# A nanobody against glutaredoxin

The target was glutaredoxin from *Desulforhopalus singaporensis*.

Target sequence: MAGSYPQIKLYAVSTCSHCRALMEFLQQNRLPFEFVYVDELLGEERRDTIKKVKQVNKRCSFPTTVIGEAVVVGFKEDELKEVLGI

Starting nanobody, numbered sequentially rather than by an antibody scheme: QVQLVESGGGLVQAGGSLRLACIASGRTSSVKAMAWFRQAPGKEREFVAAILIRSDFTYYGESVKGRFTISRDNAKNTVYLQMNRLKPEDTAVYFCAAVKSSVIRISSEERAAFWGQGTQVTVSS

Backbone model:
């Protein structure tokens, strides 16, 4: 394959409408991504995941999307398109 | 500890429809997502569709989007794949898979923990 996608990792909450909208946006644009519903995590896994989110988003709000070196907080379609080059 | 049994495969003419079912049993409360994959002879296994148990969010492979619908019946621990406007290219063994991992990679089999034995779908022209 010529070129590769930046790795997309989505931190989300399962009941969050903006998180669902973001996942729909990624699907519509045929972008593979990895995600976790933080509200499904327990114990040490939850703590470790919260720590990772806070490292890139101090408010620890959702959705938080890491795209290579970039971070997009919330569902900001224009910002996502700019970062993803689409 | 999760058993998956597929059904509903068969022979159908192009343009036709089939509905696949995947019945899950055992320790199903830990399942985070259910998915369908397919494998045609000589090809790598291909992602078809997934449904996230907690949110009912659905995701589709590009080649089936708009034609296939994944759904589930929580009361029966069953996930369905409605396949419409079938093409000869849809001919494959269809596998149901279950994901227990909290980290999910959409369209990837990497996180699948349990697999059914598969059901054959053959679409004739």
């Amino acid at each position: 394959m010529a070129g590769s996608y930046p790795q997309i990792k989505l931190y989300a909450v399962s009941t969050c409408s903006h998180c669902r909208a973001l996942m729909e946006f990624l699907q519509q644009n045929r972008l593979p991504f990895e995600f976790v519903y933080v509200d499904e995590l327990l114990g040490e896994e939850r703590r470790d995941t919260i720590k990772k989110v806070k490292q890139v988003n101090k408010r620890c709000s959702f959705p938080t999307t890491v795209i290579g070196e970039a971070v997009v907080v919330g569902f900001k379609e224009d910002e996502l398109k700019e970062v993803l080059g689409i | 500890q999760v058993q998956l049994v597929e059904s509903g495969g068969g022979l159908v003419q192009a343009g036709g429809s089939l509905r696949l079912a995947c019945i899950a049993s055992g320790r199903t409360s830990s399942v985070k997502a259910m998915a369908w994959f397919r494998q045609a002879p000589g090809k790598e296994r291909e992602f078809v569709a997934a449904i996230l148990i907690r949110s009912d969010f659905t995701y589709y492979g590009e080649s089936v989007k708009g034609r296939f619908t994944i759904s589930r019946d929580n009361a029966k621990n069953t996930v369905y794949l409605q396949m419409n406007r079938l093409k000869p290219e849809d001919t494959a063994v269809y596998f149901c898979a279950a994901v227990k991992s909290s980290v999910i990679r959409i369209s990837s089999e990497e996180r699948a923990a349990f697999w059914g034995q598969g059901t054959q779908v053959t679409v004739s022209s």

All structures and binding effects described here came from computation, not from measurement.

## CDR2 and the target's Arg20 helix

The first design made the substitutions Ser55Pro/Asp56Glu in the binder's CDR2. Ser55 hydrogen-bonded to the target's Tyr37 and, through its backbone, to Arg20, which Asp56 only grazed. Compared with the starting template, the computed result was strongly negative for binding. No reliable complex emerged. Proline lacks serine's hydroxyl and constrains the backbone, though either substitution could have been responsible.

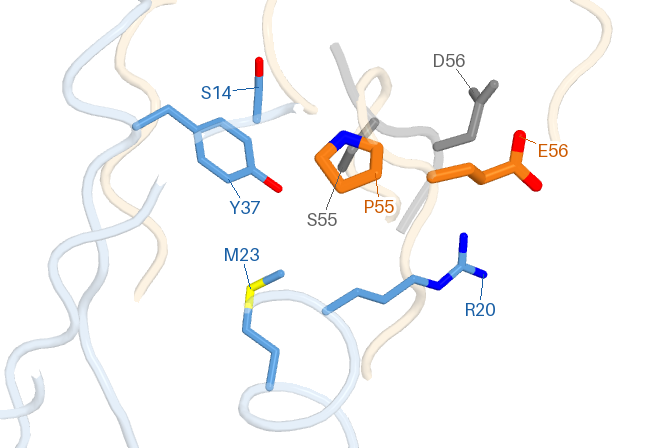
Ser55Pro/Asp56Glu near the target's Arg20 and Tyr37, with old side chains gray, new ones orange and target residues blue. Dashes in these pictures mark polar contacts in a single prediction; some don't hold up in repeat predictions, and the text doesn't count them.

Ser55Ile/Phe57Leu changed the same serine along with Phe57, which lay against Arg20, Met23 and Glu24 on a target helix. This variant's predicted hold was much weaker, and its placement was uncertain. Losing a hydroxyl and a broad aromatic face could each have hurt.

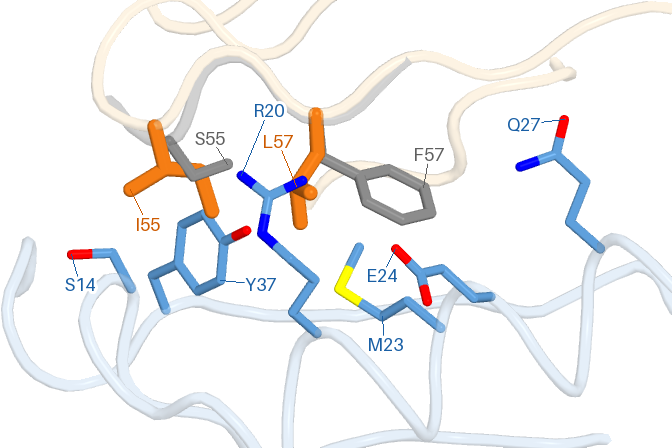
Ser55Ile/Phe57Leu laid onto the template's pose, near the target's Arg20, Met23, Glu24 and Tyr37.

## CDR3 along the target's strand

Ser102Thr/Arg105Lys altered CDR3, where Ser102 brushed the target's Phe35, Val36, Leu41 and Glu45, and Arg105 formed a salt bridge with its Glu34. Placed in the template, the pair shifted predicted binding very unfavorably. The model gave no dependable pose. Lysine keeps the charge but may not have reproduced arginine's reach, and threonine's part was not separated.

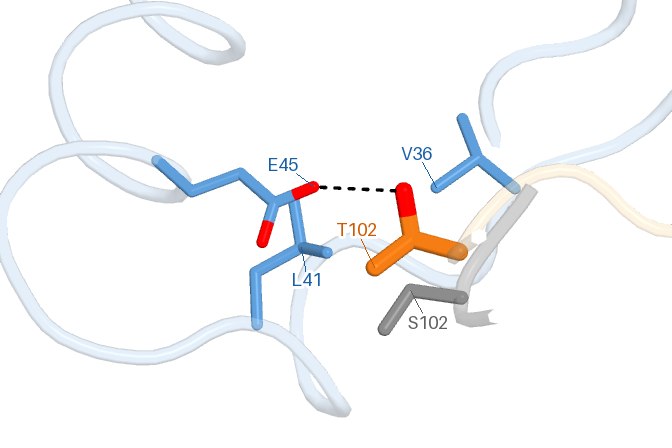
Ser102Thr beside the target's Val36, Leu41 and Glu45.

In Ile104Leu/Arg111Leu, the original Ile104 paired backbone to backbone with the target's Phe35 and rested against it, while Arg111 made another salt bridge to Glu34. This variant improved predicted binding and became the template. Leu104 kept both interactions, Leu111 had no lasting contact, and the binder's Ile106 lost its backbone bond to the target's Phe33. These contacts did not explain the gain, but Arg111's salt bridge was evidently dispensable.

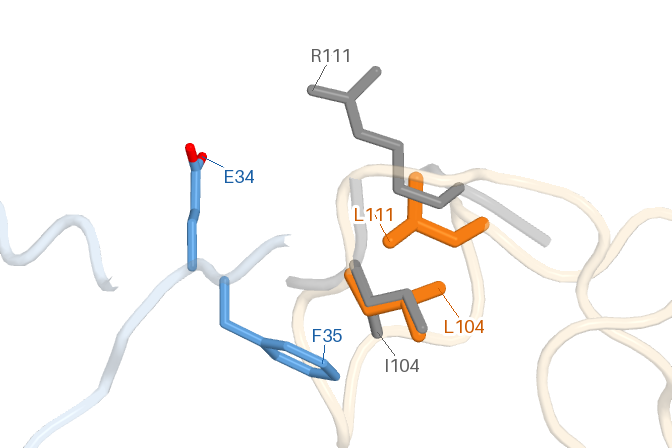
Ile104Leu/Arg111Leu with the target's Glu34 and Phe35.

## Both loops around Glu34 to Glu40

Arg54Lys/Val103Ile came next. Arg54 touched the target's Ser14, Tyr37 and Glu40 and held Asp39 by a salt bridge and a hydrogen bond, while Val103 leaned on Glu34. Against the template, the computed effect on binding was negative. With no trustworthy pose, these conservative changes could not yet be told apart.

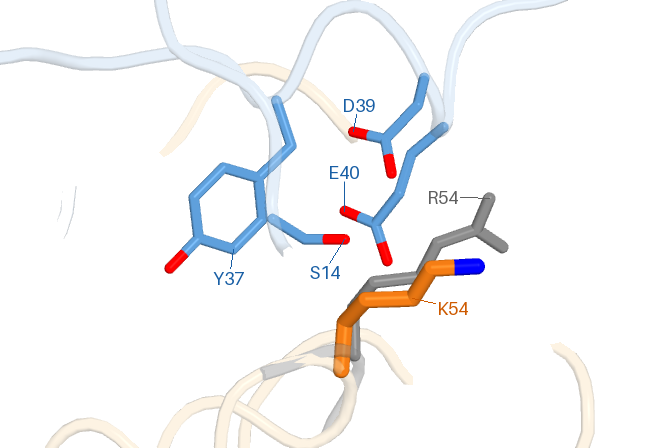
Arg54Lys among the target's Ser14, Tyr37, Asp39 and Glu40.

Leu52Val/Val103Ile repeated the change beside Glu34 and shortened CDR2's Leu52, which contacted the target's Phe35 and Tyr37. The binder's modelled grip was far weaker, with no settled position. Suspicion fell on Val103Ile, which this design shared with the previous one.

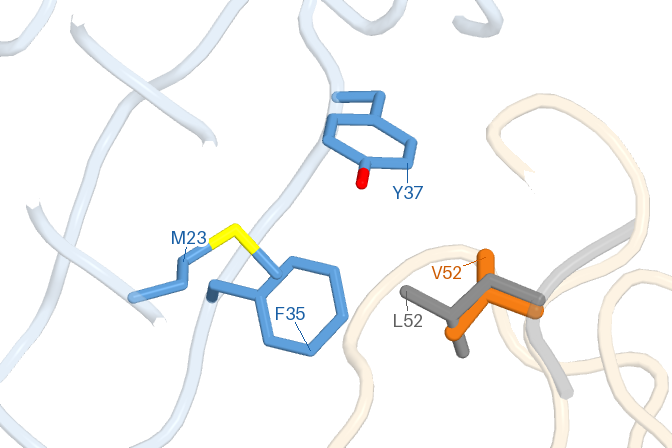
Leu52Val near the target's Met23, Phe35 and Tyr37.

Arg54Ile/Ser55Ala replaced the arginine paired with Asp39 and the serine bonded to Tyr37. These substitutions moved predicted binding sharply in the unfavorable direction. The complex could not be modelled reliably, plausibly because neither new side chain could hydrogen-bond to this polar patch.

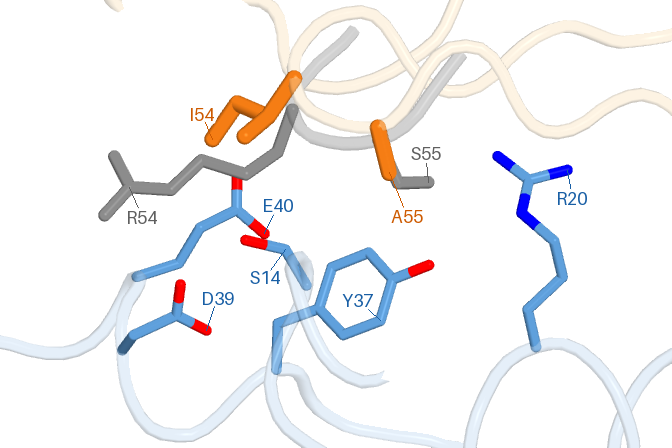
Arg54Ile/Ser55Ala laid onto the template's pose, by the target's Ser14, Tyr37, Asp39 and Glu40.

Val103Ile was then tested alone, adding one carbon to the side chain against Glu34. It greatly reduced predicted binding and left no credible pose. This substitution could therefore account for both earlier losses that included it. Perhaps the larger group disturbed the neighboring backbone pairing with Phe35.

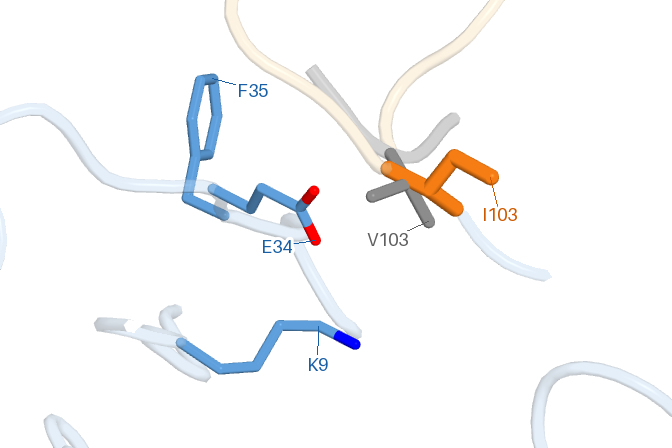
Val103Ile laid onto the template's pose, near the target's Lys9, Glu34 and Phe35.

Leu52Phe/Ser102Ile enlarged both the leucine against Phe35 and Tyr37 and the serine skimming Val36 and Leu41. The calculation was strongly negative for binding relative to the template. No convincing arrangement was found, and crowding at either site was a possible cause.

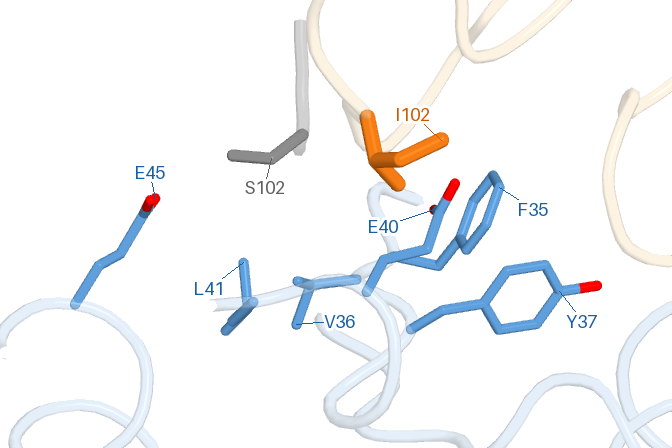
Ser102Ile laid onto the template's pose, near the target's Val36, Leu41 and Glu45.

Leu52Val on its own trimmed the side chain facing Phe35 and Tyr37. The predicted hold was stronger, and this design became the template. Val52 retained contact with Phe35, while Lys32 in the binder's CDR1 gained packing and a salt bridge with the target's Glu40. The smaller residue may have let the loops settle differently. Its benefit had been hidden when it was paired with Val103Ile.

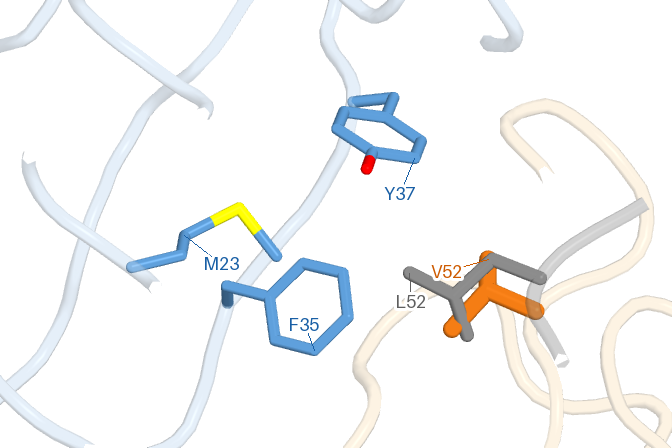
Leu52Val with the target's Met23, Phe35 and Tyr37.

## The patch around Tyr37, Glu40 and Leu41

Ser30Asp/Ser102Leu changed a CDR1 serine with no persistent target contact and the CDR3 serine near Leu41. In the template, they shifted computed binding very unfavorably. The binder's location became uncertain. Leucine may have been too large, or aspartate unwelcome near an acidic surface.

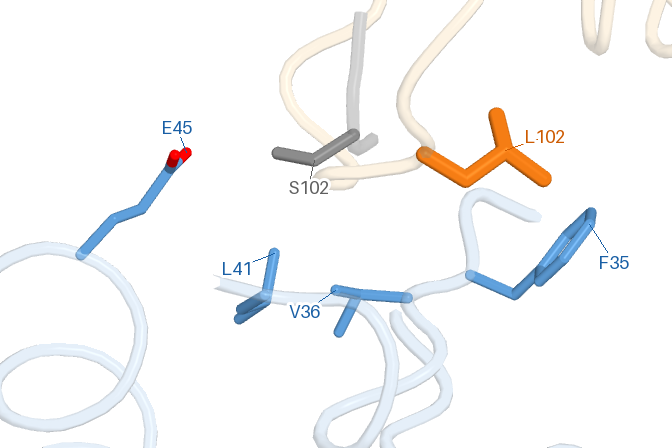
Ser102Leu near the target's Phe35, Val36, Leu41 and Glu45.

Ser55Asp/Ser102Leu combined that same change near Leu41 with replacement of the serine bonded to Arg20 and Tyr37. The variant cut predicted binding heavily and yielded no reliable structure. The shared leucine was a suspect, although it was never tested alone.

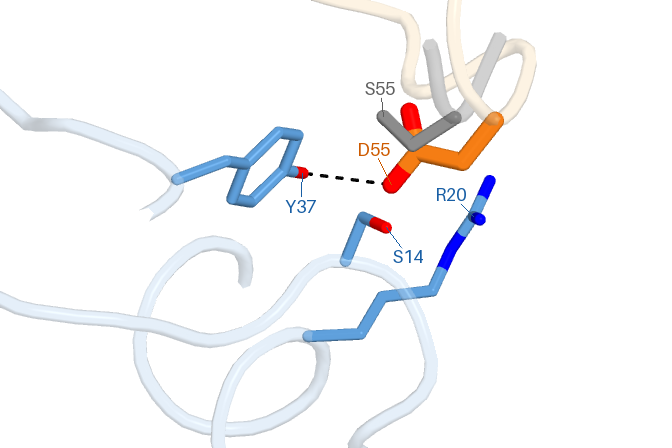
Ser55Asp beside the target's Ser14, Arg20 and Tyr37.

Arg54Lys/Ser55Asp altered the neighbors that engaged Ser14, Asp39, Arg20 and Tyr37. The computed outcome was strongly negative for binding. Asp55 kept the hydrogen bond to Tyr37 and traded the backbone bond to Arg20 for a salt bridge. Lys54 lost the bonds to Ser14 and Asp39, the binder's Lys32 let go of Glu40, and Val52 left Phe35. The new salt bridge apparently did not make up for the wider disruption.

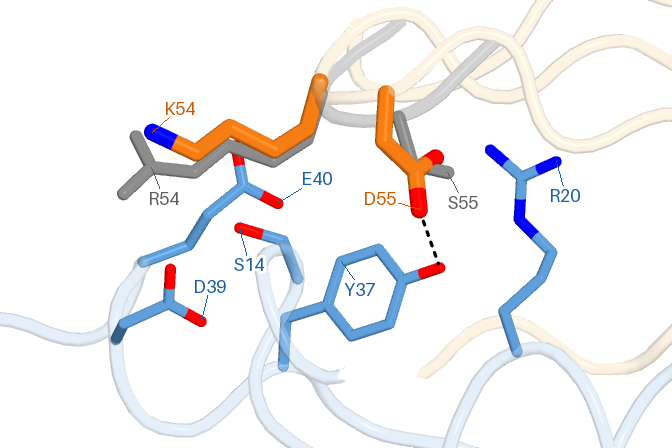
Arg54Lys/Ser55Asp with the target's Ser14, Arg20, Tyr37, Asp39 and Glu40.

Arg54Lys/Ser102Val again replaced the arginine bonded to Ser14 and Asp39, now with the serine at the edge of Leu41. This variant's predicted hold was stronger, making it the new template. Val102 nestled against Leu41, while Lys54 touched Ser14, Tyr37 and Glu40 without arginine's bonds. The binder's Lys32 lost its packing with Glu40. A compact hydrophobic contact at 102 was a plausible, unisolated source of the gain. Lys54 was at least tolerated, which pointed to Asp55 as the previous design's likelier problem.

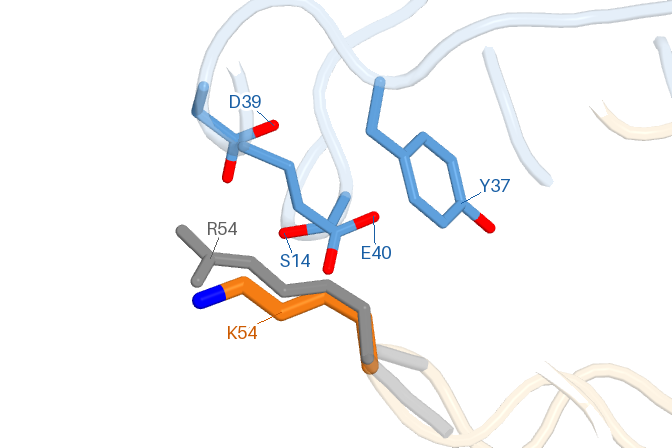
Arg54Lys facing the target's Ser14, Tyr37, Asp39 and Glu40.

## The surface from Gln27 to Phe35

Lys100Ile/Ile106Leu changed two CDR3 residues. Lys100 had no stable target contact, and Ile106 lay against Phe35. Together they shifted predicted binding favorably and were carried into the template. Leu106 still met Phe35, Ile100 remained free of steady contacts, and the binder's Val52 lost touch with Phe35. The contacts offered no clear explanation, though a change in loop shape was possible.

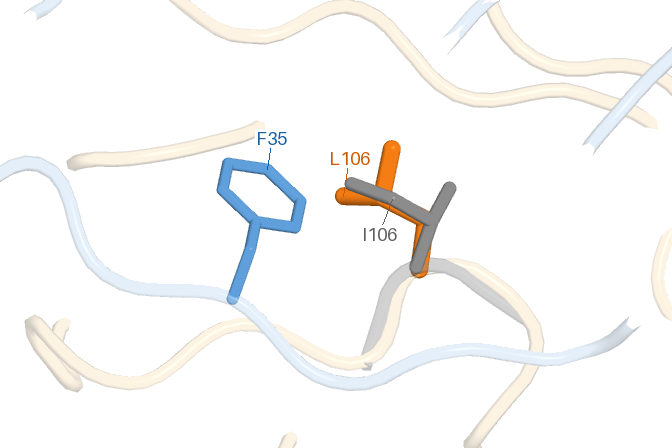
Ile106Leu against the target's Phe35.

Asp56Tyr/Tyr59Phe replaced the CDR2 aspartate skirting Arg20 and the tyrosine resting on the target's Gln27. The variant greatly reduced predicted binding, and no dependable pose resulted. Either the bulk added at 56 or the hydroxyl removed at 59 might have been responsible.

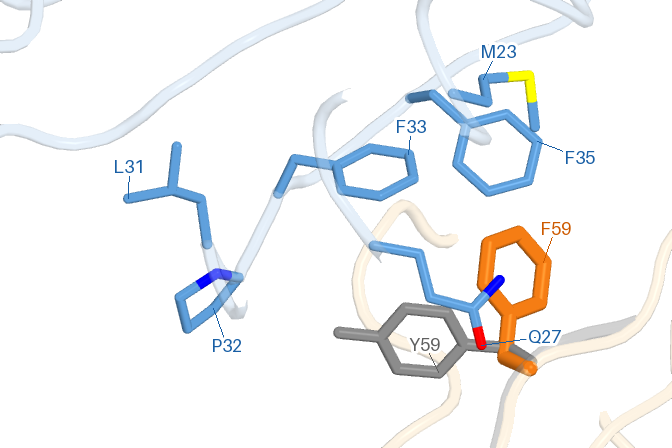
Tyr59Phe laid onto the template's pose, near the target's Met23, Gln27 and Phe33.

Tyr59Gln/Leu104Ile changed the tyrosine against Gln27 and reverted the leucine paired with Phe35. Compared with the template, the computed effect was negative for binding. Both new residues kept those contacts, and the binder's Val52 and Val103 gained contacts with Phe35 and Val36, respectively. However, its Tyr60 lost a backbone hydrogen bond to Gln27, and Leu106 left Phe35. Those losses may have outweighed the gains, with neither substitution singled out.

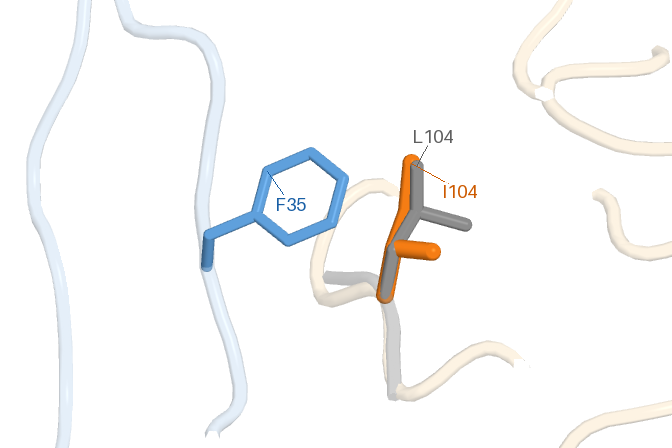
Leu104Ile beside the target's Phe35.

## What this target wants from a binder

The best design carried Leu52Val/Arg54Lys/Lys100Ile/Ser102Val/Ile104Leu/Ile106Leu/Arg111Leu. It had a confidently modelled interface and was predicted to bind far better than the starting nanobody.

Best design: QVQLVESGGGLVQAGGSLRLACIASGRTSSVKAMAWFRQAPGKEREFVAAIVIKSDFTYYGESVKGRFTISRDNAKNTVYLQMNRLKPEDTAVYFCAAVISVVLRLSSEELAAFWGQGTQVTVSS

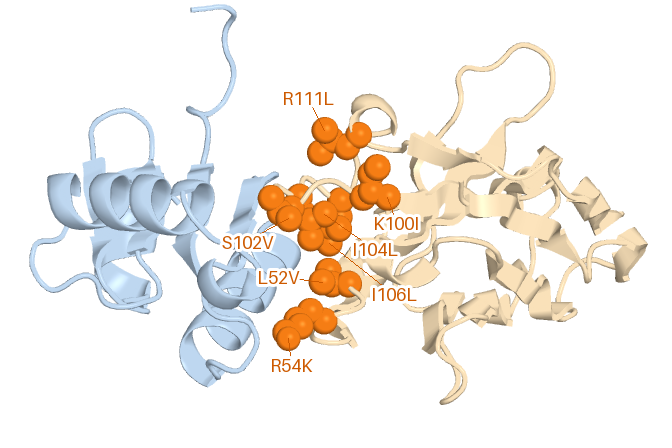
The whole final complex, with the target pale blue, the binder pale orange and side chains that differ from the start as orange spheres.

The predictions favored a CDR3 fitted closely along the target's strand. The binder's Leu104 paired with the backbone of Phe35, Leu104 and Leu106 gave that residue hydrophobic partners, and Val102 met Leu41. The target's Glu34 was served by a small valine at 103 and a salt bridge from Arg105.

In CDR2, they favored valine at 52 and a small, polar serine at 55 beside the target's Tyr37, with a positive side chain at 54. The aromatic Phe57 covered the target's Met23, Glu24 and Phe33, and Tyr59 met Gln27, which also bonded to the backbones of Thr58 and Tyr60. Salt bridges from the binder's Lys32 to Glu40 and from its Glu62 to Arg30 completed the interface.

The clearest substitution to avoid was Val103Ile. The predictions also disfavored every design that replaced Ser55, Asp56, Phe57, Tyr59 or Arg105, or that put phenylalanine at 52, isoleucine at 54, or threonine, isoleucine or leucine at 102. Those changes were all tested with partners, so they remained cautions rather than rules. Overall, the predictions favored close-fitting aliphatic side chains along the strand and an intact polar contact at position 55 over extra bulk or the keeping of every salt bridge.